# A nanobody against rhodocoxin

The starting design is a nanobody that rests against several strands and loops of its target, rhodocoxin, using all three CDR loops and part of its framework.

Target sequence: MPGVTVILREGEAVAVEAEIGVSMMEAIRNAGIDEVVALCGGSCSCATCHVFVEEGAEALPEMGADEADMLECSLYRQPNSRLSCQLPVTAATAGLVVRIAPEE

Starting binder sequence: EVQLVESGGGLVQPGGSLTLSCAASGFTFRIIEDAWYRQAPGKKRELVAGIFSDGSILYDDSVKGRFTISRDNAKNSVYLQMNSLRAEDTAVYYCARLERLPSLRAEFVWGQGTLVTVSS

Structure prediction before any mutation:
């Protein structure tokens, strides 16, 4: 299981062993991290799964139009913003570092 | 393990400026990010600014345009230039380093904090 680092809003770095085939949002929630809420259930119609990719972005798919549109509405959008529901866990995502965006 | 020591905090008037410094000593296997966090009285600690190993920078929206993070690799030091300070910037400011360990795990190391008070 590839290991991913999740940075919580207060600065705690949590190691998450993620199952290949789930989304990064699911992996974070399955690890018991409730700062990612996923109100839309991962349908890309809200930004509650918003993260900043701090390392490992080269292993992630390009941002789709729906994801880009949703992030453009976010108060906290940065160049490294992604929606974790759109980020698949693969072997290549081992060592990925993401920071949970501030609550909107 | 690396050690971080902040300096430069103090009392300043609204609209004033301060520069915070963070001196790192000891060994770091690999830096992912150097960051400043702050914690205001009665509030949770929050990210203020981060500077990544590739030089890219992240700011909290509330400080964007007023604060500037920088790093001097030769001095192993990180700085936060704070301009146009407001009362809401009053907090203890912490330097933090996210480092990659030889085990490939990423962990934060924290400084002790330096108090910034913005008051007339």
């Amino acid at each position: 299981m590839p290991g991913v680092t999740v940075i919580l809003r207060e600065g705690e770095a949590v190691a998450v062993e993620a199952e290949i085939g789930v989304s990064m949002m699911e992996a974070i929630r399955n690890a018991g991290i409730d700062e990612v809420v996923a109100l839309c259930g991962g349908s890309c119609s809200c930004a509650t799964c918003h993260v900043f990719v701090e390392e490992g972005a080269e292993a992630l798919p390009e941002m789709g139009a729906d994801e880009a549109d949703m992030l453009e509405c976010s108060l906290y959008r940065q160049p490294n913003s992604r929606l974790s529901c759109q980020l698949p866990v693969t072997a290549a995502t081992a060592g990925l570092v993401v920071r949970i965006a501030p609550e909107e | 393990e690396v050690q971080l020591v902040e300096s430069g905090g103090g009392l300043v008037q609204p609209g004033g400026s301060l520069t915070l410094s963070c001196a790192a000593s000891g060994f770091t296997f690999r830096i992912i990010e150097d960051a400043w966090y702050r914690q205001a009285p009665g509030k949770k600690r929050e990210l203020v600014a981060g500077i990544f190993s590739d030089g890219s920078i992240l700011y909290d929206d509330s400080v964007k345009g007023r604060f500037t993070i920088s790093r001097d690799n030769a001095k192993n030091s990180v700085y936060l230039q704070m301009n146009s300070l407001r009362a809401e910037d009053t907090a203890v400011y912490y330097c933090a380093r996210l480092e990659r360990l030889p085990s490939l795990r990423a962990e934060f190391v924290w400084g002790q904090g330096t108090l910034v008070t913005v008051s007339s």

Numbering is sequential along each chain, without an antibody scheme. The binder's Arg30, Ile32 and Arg100 gather around target Glu55, while its Glu33, Phe52 and Leu58 face a patch containing target Glu54, Gln78 and Arg99. Framework residues and part of CDR3 cover the target's turn at Glu10 and Gly11.

All structures and outcomes here are computed, and none is measured in an experiment. Each variant carries mutations in the binder and is compared with the template, the best design so far.

## Around target Glu55 and Val97

Problem: Binder Arg100, in CDR3, forms a salt bridge with target Glu55 and a hydrogen bond to the target's Gly95 backbone. Does Arg100Thr raise, lower or preserve binding?

Solution: It lowers predicted binding sharply, and no reliable pose emerges. Threonine is short and neutral, so it probably cannot replace arginine's reach or charge.

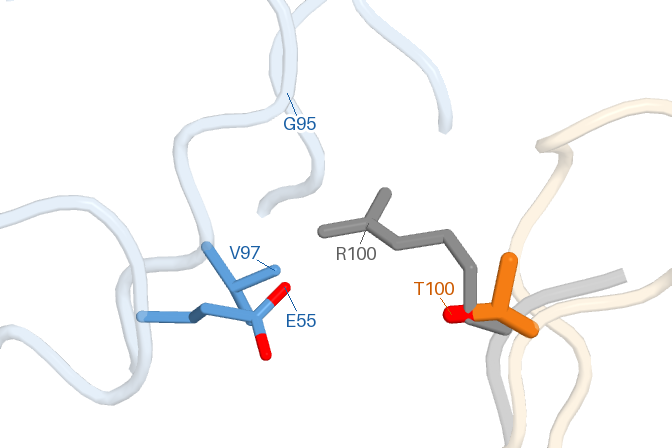
Arg100Thr is overlaid on the template's pose, with the old side chain gray, the new one orange, and target Glu55, Gly95 and Val97 blue. Only one of the repeated predictions is pictured each time, with dashes for its possible hydrogen bonds; some don't hold up in repeat predictions, and the text doesn't count them.

Problem: Binder Ile32, in CDR1, rests against target Glu55. Is Ile32Tyr predicted to be the better binder?

Solution: No, it is predicted to be far worse, and its placement is uncertain. The aromatic ring may be too large for this space.

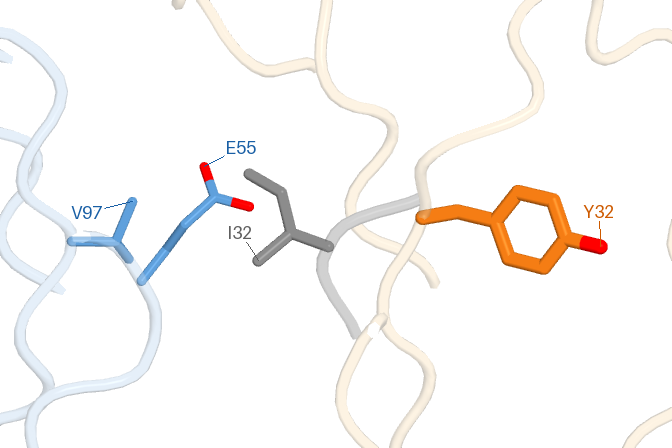
Ile32Tyr is overlaid on the template's pose beside target Glu55 and Val97.

Problem: Binder Leu98, in CDR3, only grazes target Ile7, Ala13, Glu54 and Val97. A colleague thinks Leu98Ile binds more poorly. Does the prediction agree?

Solution: Yes, by a wide margin, with no dependable pose. Such light contacts do not explain the loss, though branching nearer the backbone might disturb the loop.

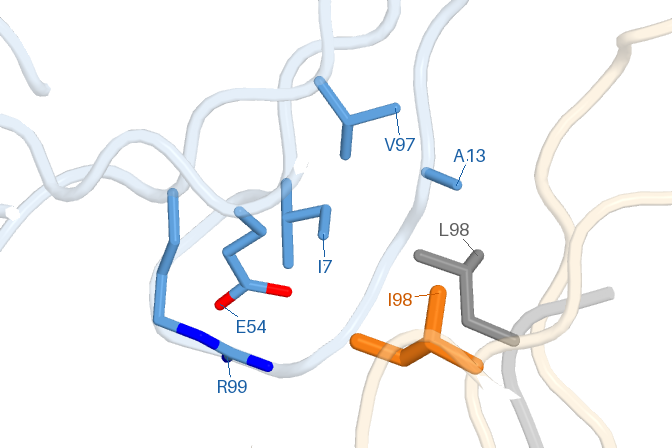
Leu98Ile appears among target Ile7, Ala13, Glu54, Val97 and Arg99.

## The CDR2 and CDR3 surfaces

Problem: Binder Tyr59, in CDR2, hydrogen-bonds through its backbone to target Gln78. Is Tyr59Leu worth making?

Solution: Not for binding, as little change is expected, and the template stays. The hydrogen bond survives, presumably because it needs no particular side chain, although binder Phe108 loses contact with target Ala13.

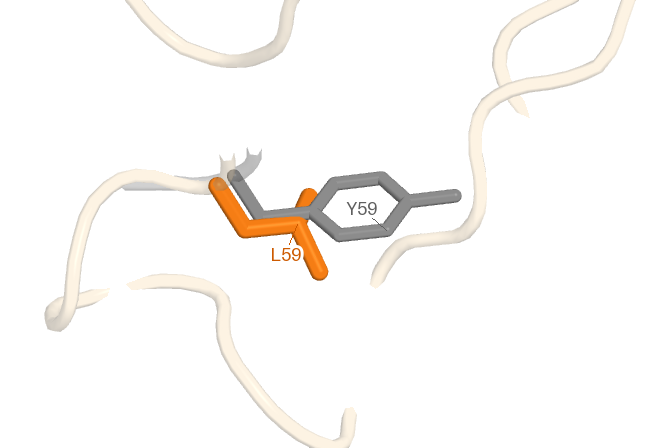
Tyr59Leu appears with no target residue close enough to draw.

Problem: Binder Arg100 holds target Glu55 and Gly95, and binder Ala106, also in CDR3, lies against target Thr5. Is Arg100Tyr + Ala106Leu likely to make the binder stickier?

Solution: No, it is predicted to be much less sticky and cannot be placed reliably. Losing the positive charge, crowding target Thr5, or both could be responsible.

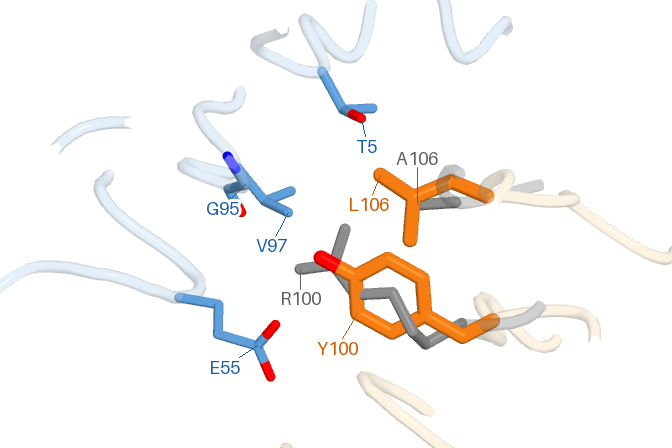
Arg100Tyr + Ala106Leu is overlaid on the template's pose near target Thr5, Glu55, Gly95 and Val97.

Problem: Binder Phe52, in CDR2, leans on target Glu54, while binder Arg105, in CDR3, has no lasting target contact. Should you worry that Phe52Tyr + Arg105Leu might wreck binding?

Solution: No, it is predicted to enhance binding and becomes the template. Tyr52 keeps the packing and adds hydrogen bonds to target Glu54 and Asn80, and Leu105 meets target Ala15. Binder Leu98 settles against target Ile7, while binder Phe108 leaves target Ala13. Both the added hydroxyl and the new nonpolar contact plausibly help, but their shares cannot be separated.

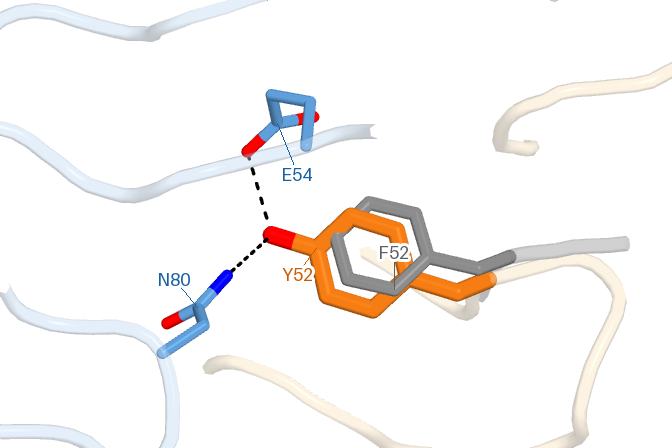
Phe52Tyr appears beside target Glu54 and Asn80.

## The loops facing target Glu55 and Gly95

Problem: Binder Arg30, in CDR1, and Arg100 both form salt bridges with target Glu55. Does Arg30Lys + Arg100Lys raise, lower or preserve binding?

Solution: It lowers predicted binding. Lys30 retains its salt bridge, but Lys100 merely rests against Glu55 while still bonding to the target's Gly95 backbone. Binder Ala106 gains contact with target Val97. Charge alone seems insufficient, perhaps because arginine's broad tip bridges partners more easily.

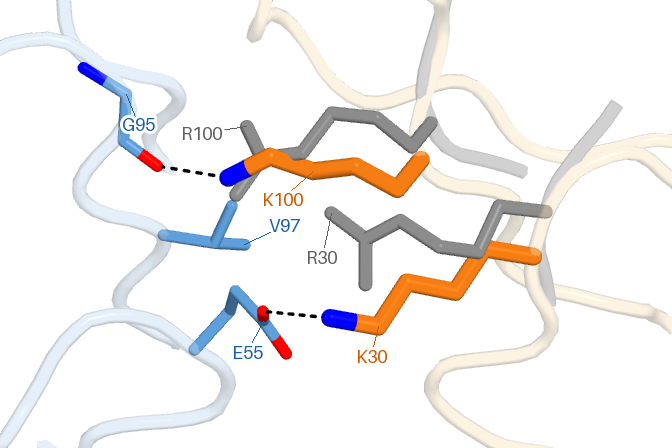
Arg30Lys + Arg100Lys appears with target Glu55, Gly95 and Val97.

Problem: Binder Arg30 pairs with target Glu55, and binder Leu104, in CDR3, brushes target Gly95. Is Arg30Phe + Leu104Asn predicted to be the better binder?

Solution: No, it is predicted to be far worse. Phe30 hardly reaches Glu55, and Asn104 only skims target Ala94 and Gly95. The lost salt bridge is the likelier cause, though neither mutation is tested alone.

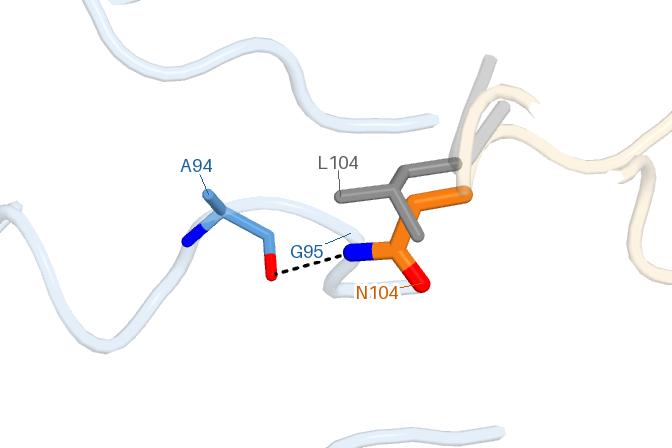
Leu104Asn appears near target Ala94 and Gly95.

Problem: Binder Arg100 links target Glu55 and Gly95, while binder Ala106 touches target Thr5 and makes a backbone hydrogen bond with it. A colleague expects Arg100Leu + Ala106Val to bind more poorly. Do you agree?

Solution: The prediction supports your colleague, with a large loss and no trustworthy pose. Leucine cannot supply arginine's polar bonds, and valine may also crowd the target's strand.

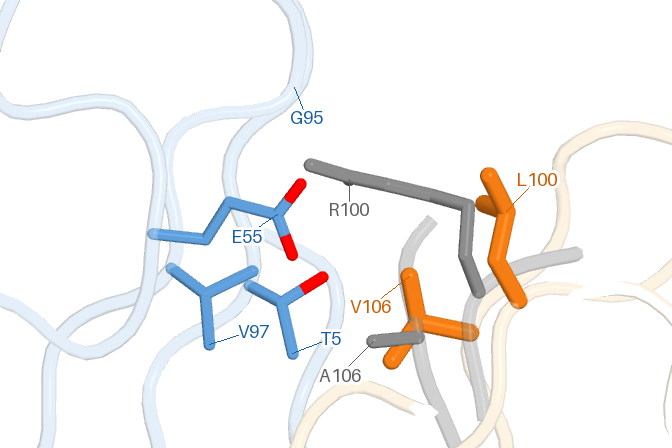
Arg100Leu + Ala106Val is overlaid on the template's pose near target Thr5, Glu55, Gly95 and Val97.

Problem: Binder Leu104 makes only glancing contact with target Gly95. Is Leu104Gly worth making?

Solution: Probably, yes. A gain in binding is predicted, and this becomes the template. Gly104 still just brushes Gly95, while binder Asp61 gains contact with target Leu75. The local contacts do not explain the gain, but glycine may let CDR3 turn more comfortably.

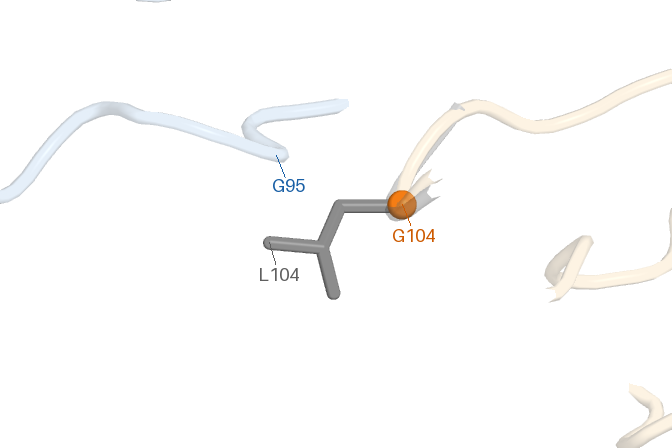
Leu104Gly appears beside target Gly95.

## Around target Glu54, Gln78 and Arg99

Problem: Binder Phe29, in CDR1, has no persistent target contact, and binder Leu58, in CDR2, sits against the target's Phe52 and Gln78. Is Phe29Gly + Leu58Tyr likely to make the binder stickier?

Solution: No, it is predicted to be less sticky. Tyr58 keeps only Gln78. Binder Leu105 gains target Val4, but binder Ile32, Asp61 and Leu98 lose target Glu54, Leu75 and Ile7, respectively. A looser CDR1 or the larger ring may shift the fit.

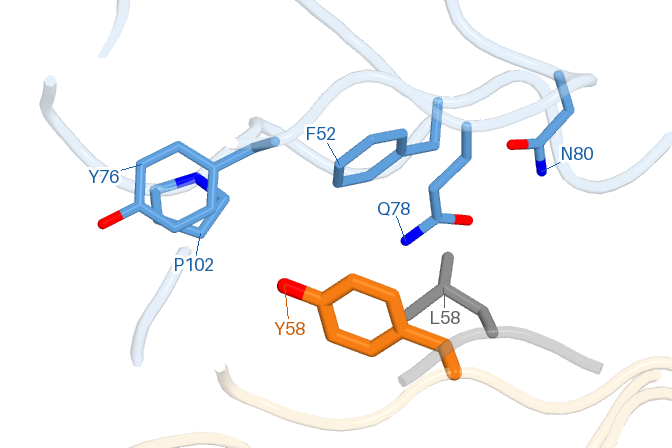
Leu58Tyr appears among target Phe52, Tyr76, Gln78, Asn80 and Pro102.

Problem: Binder Glu33, in CDR1, forms a salt bridge with target Arg99 but lies near the similarly charged target Glu54. Binder Leu58 touches target Phe52 and Gln78. Is there reason to fear that Glu33Lys + Leu58Glu wrecks binding?

Solution: No, binding is expected to improve, and both mutations enter the template. Lys33 pairs with Glu54, though it sits near positive Arg99. Glu58 pairs with Arg99 and hydrogen-bonds to Gln78, though it sits near negative Glu54. Binder Ala106 gains target Val97, while binder Tyr37 and Leu47 release Arg99 and binder Asp61 leaves target Leu75. Giving both target charges a partner probably outweighs these costs.

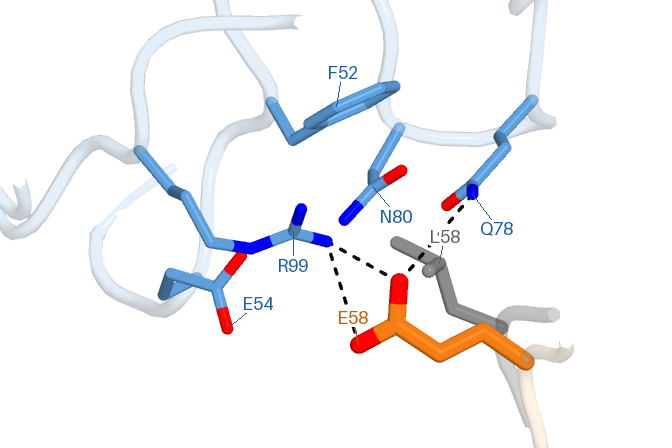
Leu58Glu appears among target Phe52, Glu54, Gln78, Asn80 and Arg99.

## The target's Gly11 turn and the binder's CDR1

Problem: In the binder's CDR3, Gly104 skims target Gly95 and Phe108 covers target Ile7 and Gly11. Does Gly104Arg + Phe108Tyr raise, lower or preserve binding?

Solution: It greatly lowers predicted binding, leaving the pose unresolved. Arginine might hinder the loop's turn, or tyrosine's hydroxyl might lack room.

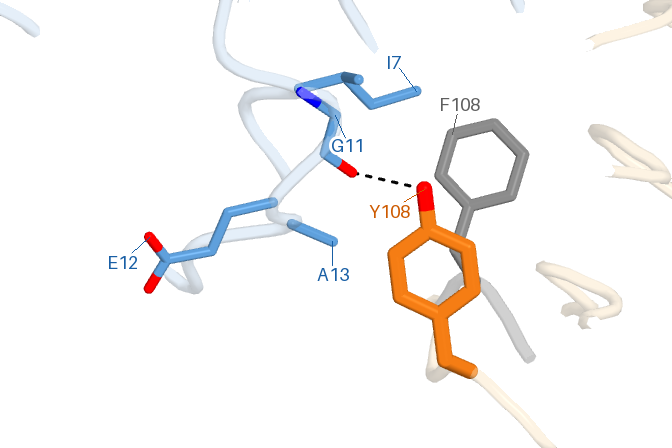
Phe108Tyr appears with target Ile7, Gly11, Glu12 and Ala13.

Problem: Binder Ile32 touches target Glu55, and binder Lys33 pairs with target Glu54 near target Arg99. Is Ile32Asn + Lys33Asp predicted to be the better binder?

Solution: No, it is predicted to be much worse, with no convincing placement. Aspartate would add negative charge near target Glu54 and binder Glu58, and asparagine may forfeit isoleucine's packing.

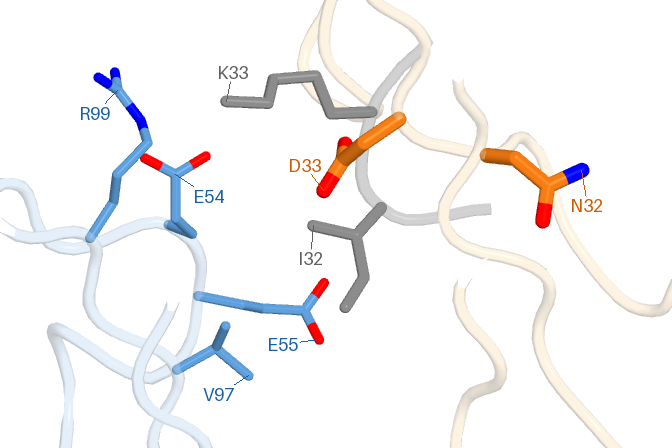
Ile32Asn + Lys33Asp is overlaid on the template's pose near target Glu54, Glu55, Val97 and Arg99.

Problem: Binder Lys33 bridges to target Glu54, and binder Phe108 rests on target Ile7 and Gly11. A colleague suspects Lys33Trp + Phe108Ser binds more poorly. Is that the prediction?

Solution: Yes, and the predicted drop is large. Trp33 lies against target Arg99 without a salt bridge, and Ser108 hydrogen-bonds to the Gly11 backbone. Binder Tyr52 loses its bond to target Asn80, binder Leu105 leaves target Ala15, and binder Glu58 is no longer near Glu54. A bulky, neutral tryptophan may disrupt the charged patch, but this pair does not isolate it.

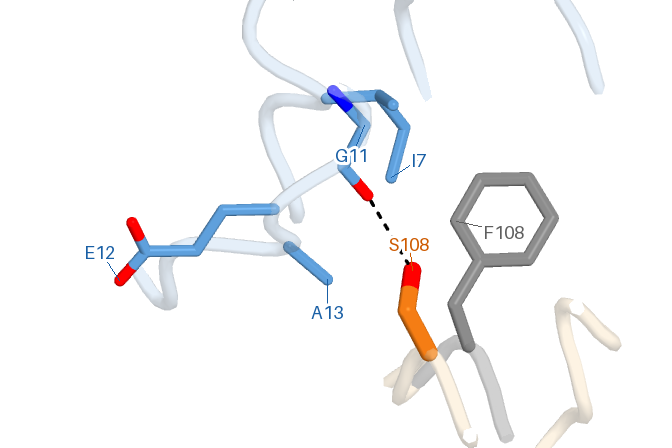
Phe108Ser appears with target Ile7, Gly11, Glu12 and Ala13.

Problem: Binder Ile32 and Lys33 engage target Glu55 and Glu54, respectively. Should you worry that Ile32Tyr + Lys33His might wreck binding?

Solution: Yes, binding is predicted to worsen greatly, and no clear pose emerges. Ile32Tyr is already damaging alone in the starting design, and mostly neutral histidine is probably a poor substitute for lysine.

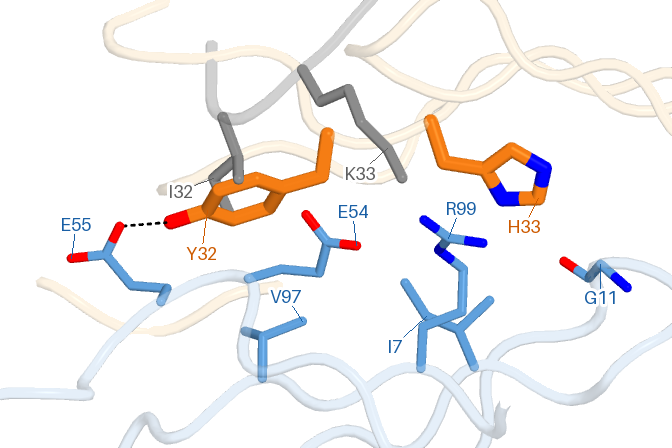
Ile32Tyr + Lys33His appears among target Ile7, Gly11, Glu54, Glu55, Val97 and Arg99.

Problem: Binder Gly104 grazes target Gly95, and binder Phe108 lies over target Ile7 and Gly11. Is Gly104Asn + Phe108Ser likely to make the binder stickier?

Solution: Yes, it is predicted to be stickier and becomes the template. Asn104 lightly touches target Ala94 and Gly95, Ser108 hydrogen-bonds to the Gly11 backbone, and binder Arg45 adds a backbone hydrogen bond to target Glu10. A small polar residue may suit the target's turn, while asparagine, like glycine, accommodates unusual loop angles. Each mutation also occurs in an earlier losing pair, which casts suspicion on Arg30Phe and Lys33Trp without proving them responsible.

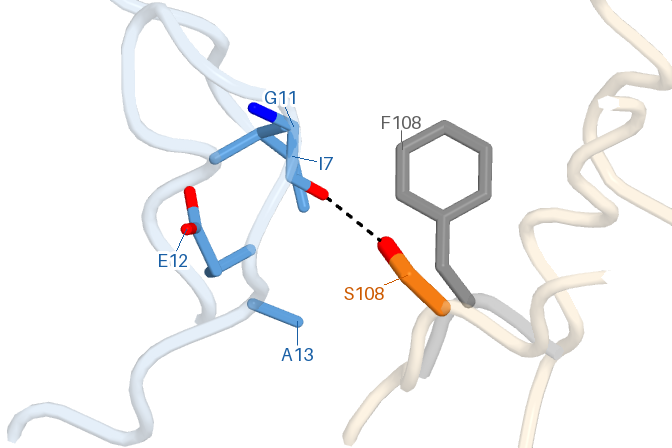
Phe108Ser appears beside target Ile7, Gly11, Glu12 and Ala13.

## The whole interface

The best design carries Glu33Lys + Phe52Tyr + Leu58Glu + Leu104Asn + Arg105Leu + Phe108Ser. It is predicted to bind far better than the start, and its interface is modelled with confidence.

Final binder sequence: EVQLVESGGGLVQPGGSLTLSCAASGFTFRIIKDAWYRQAPGKKRELVAGIYSDGSIEYDDSVKGRFTISRDNAKNSVYLQMNSLRAEDTAVYYCARLERLPSNLAESVWGQGTLVTVSS

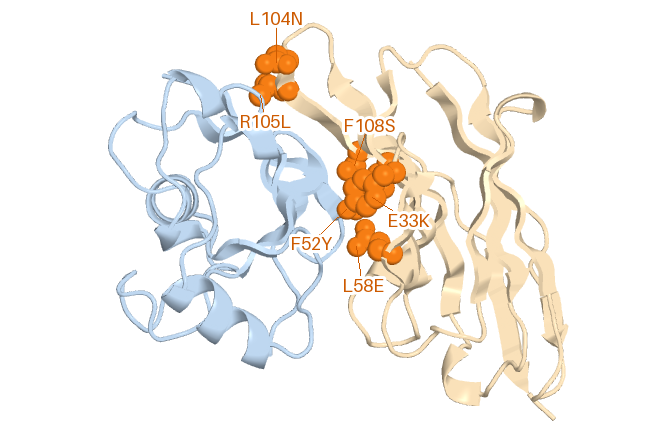
The final complex shows the target in pale blue and the binder in pale orange, with side chains that differ from the start as orange spheres.

The predictions favor a binder that surrounds target Glu55 with arginines at positions 30 and 100 and an isoleucine at 32. Nearby, they favor complementary charges introduced together: binder Lys33 for target Glu54 and binder Glu58 for target Arg99. Binder Tyr52 adds hydrogen bonds to target Glu54 and Asn80.

Along the target's strands, the favored binder residues are nonpolar: Leu98, Leu105 and a small Ala106. Position 104 appears to suit turn-friendly glycine or asparagine, the latter alongside Ser108. That serine joins the binder's framework Tyr37, Lys44, Arg45 and Trp110 around target Glu10 and Gly11.

The predictions argue against replacing the binder's two arginines at target Glu55, even with a pair of lysines, and against tyrosine at 32 or isoleucine at 98. Once binder Glu58 is present, every variant that gives up Lys33 also fares far worse, although each carries a second mutation.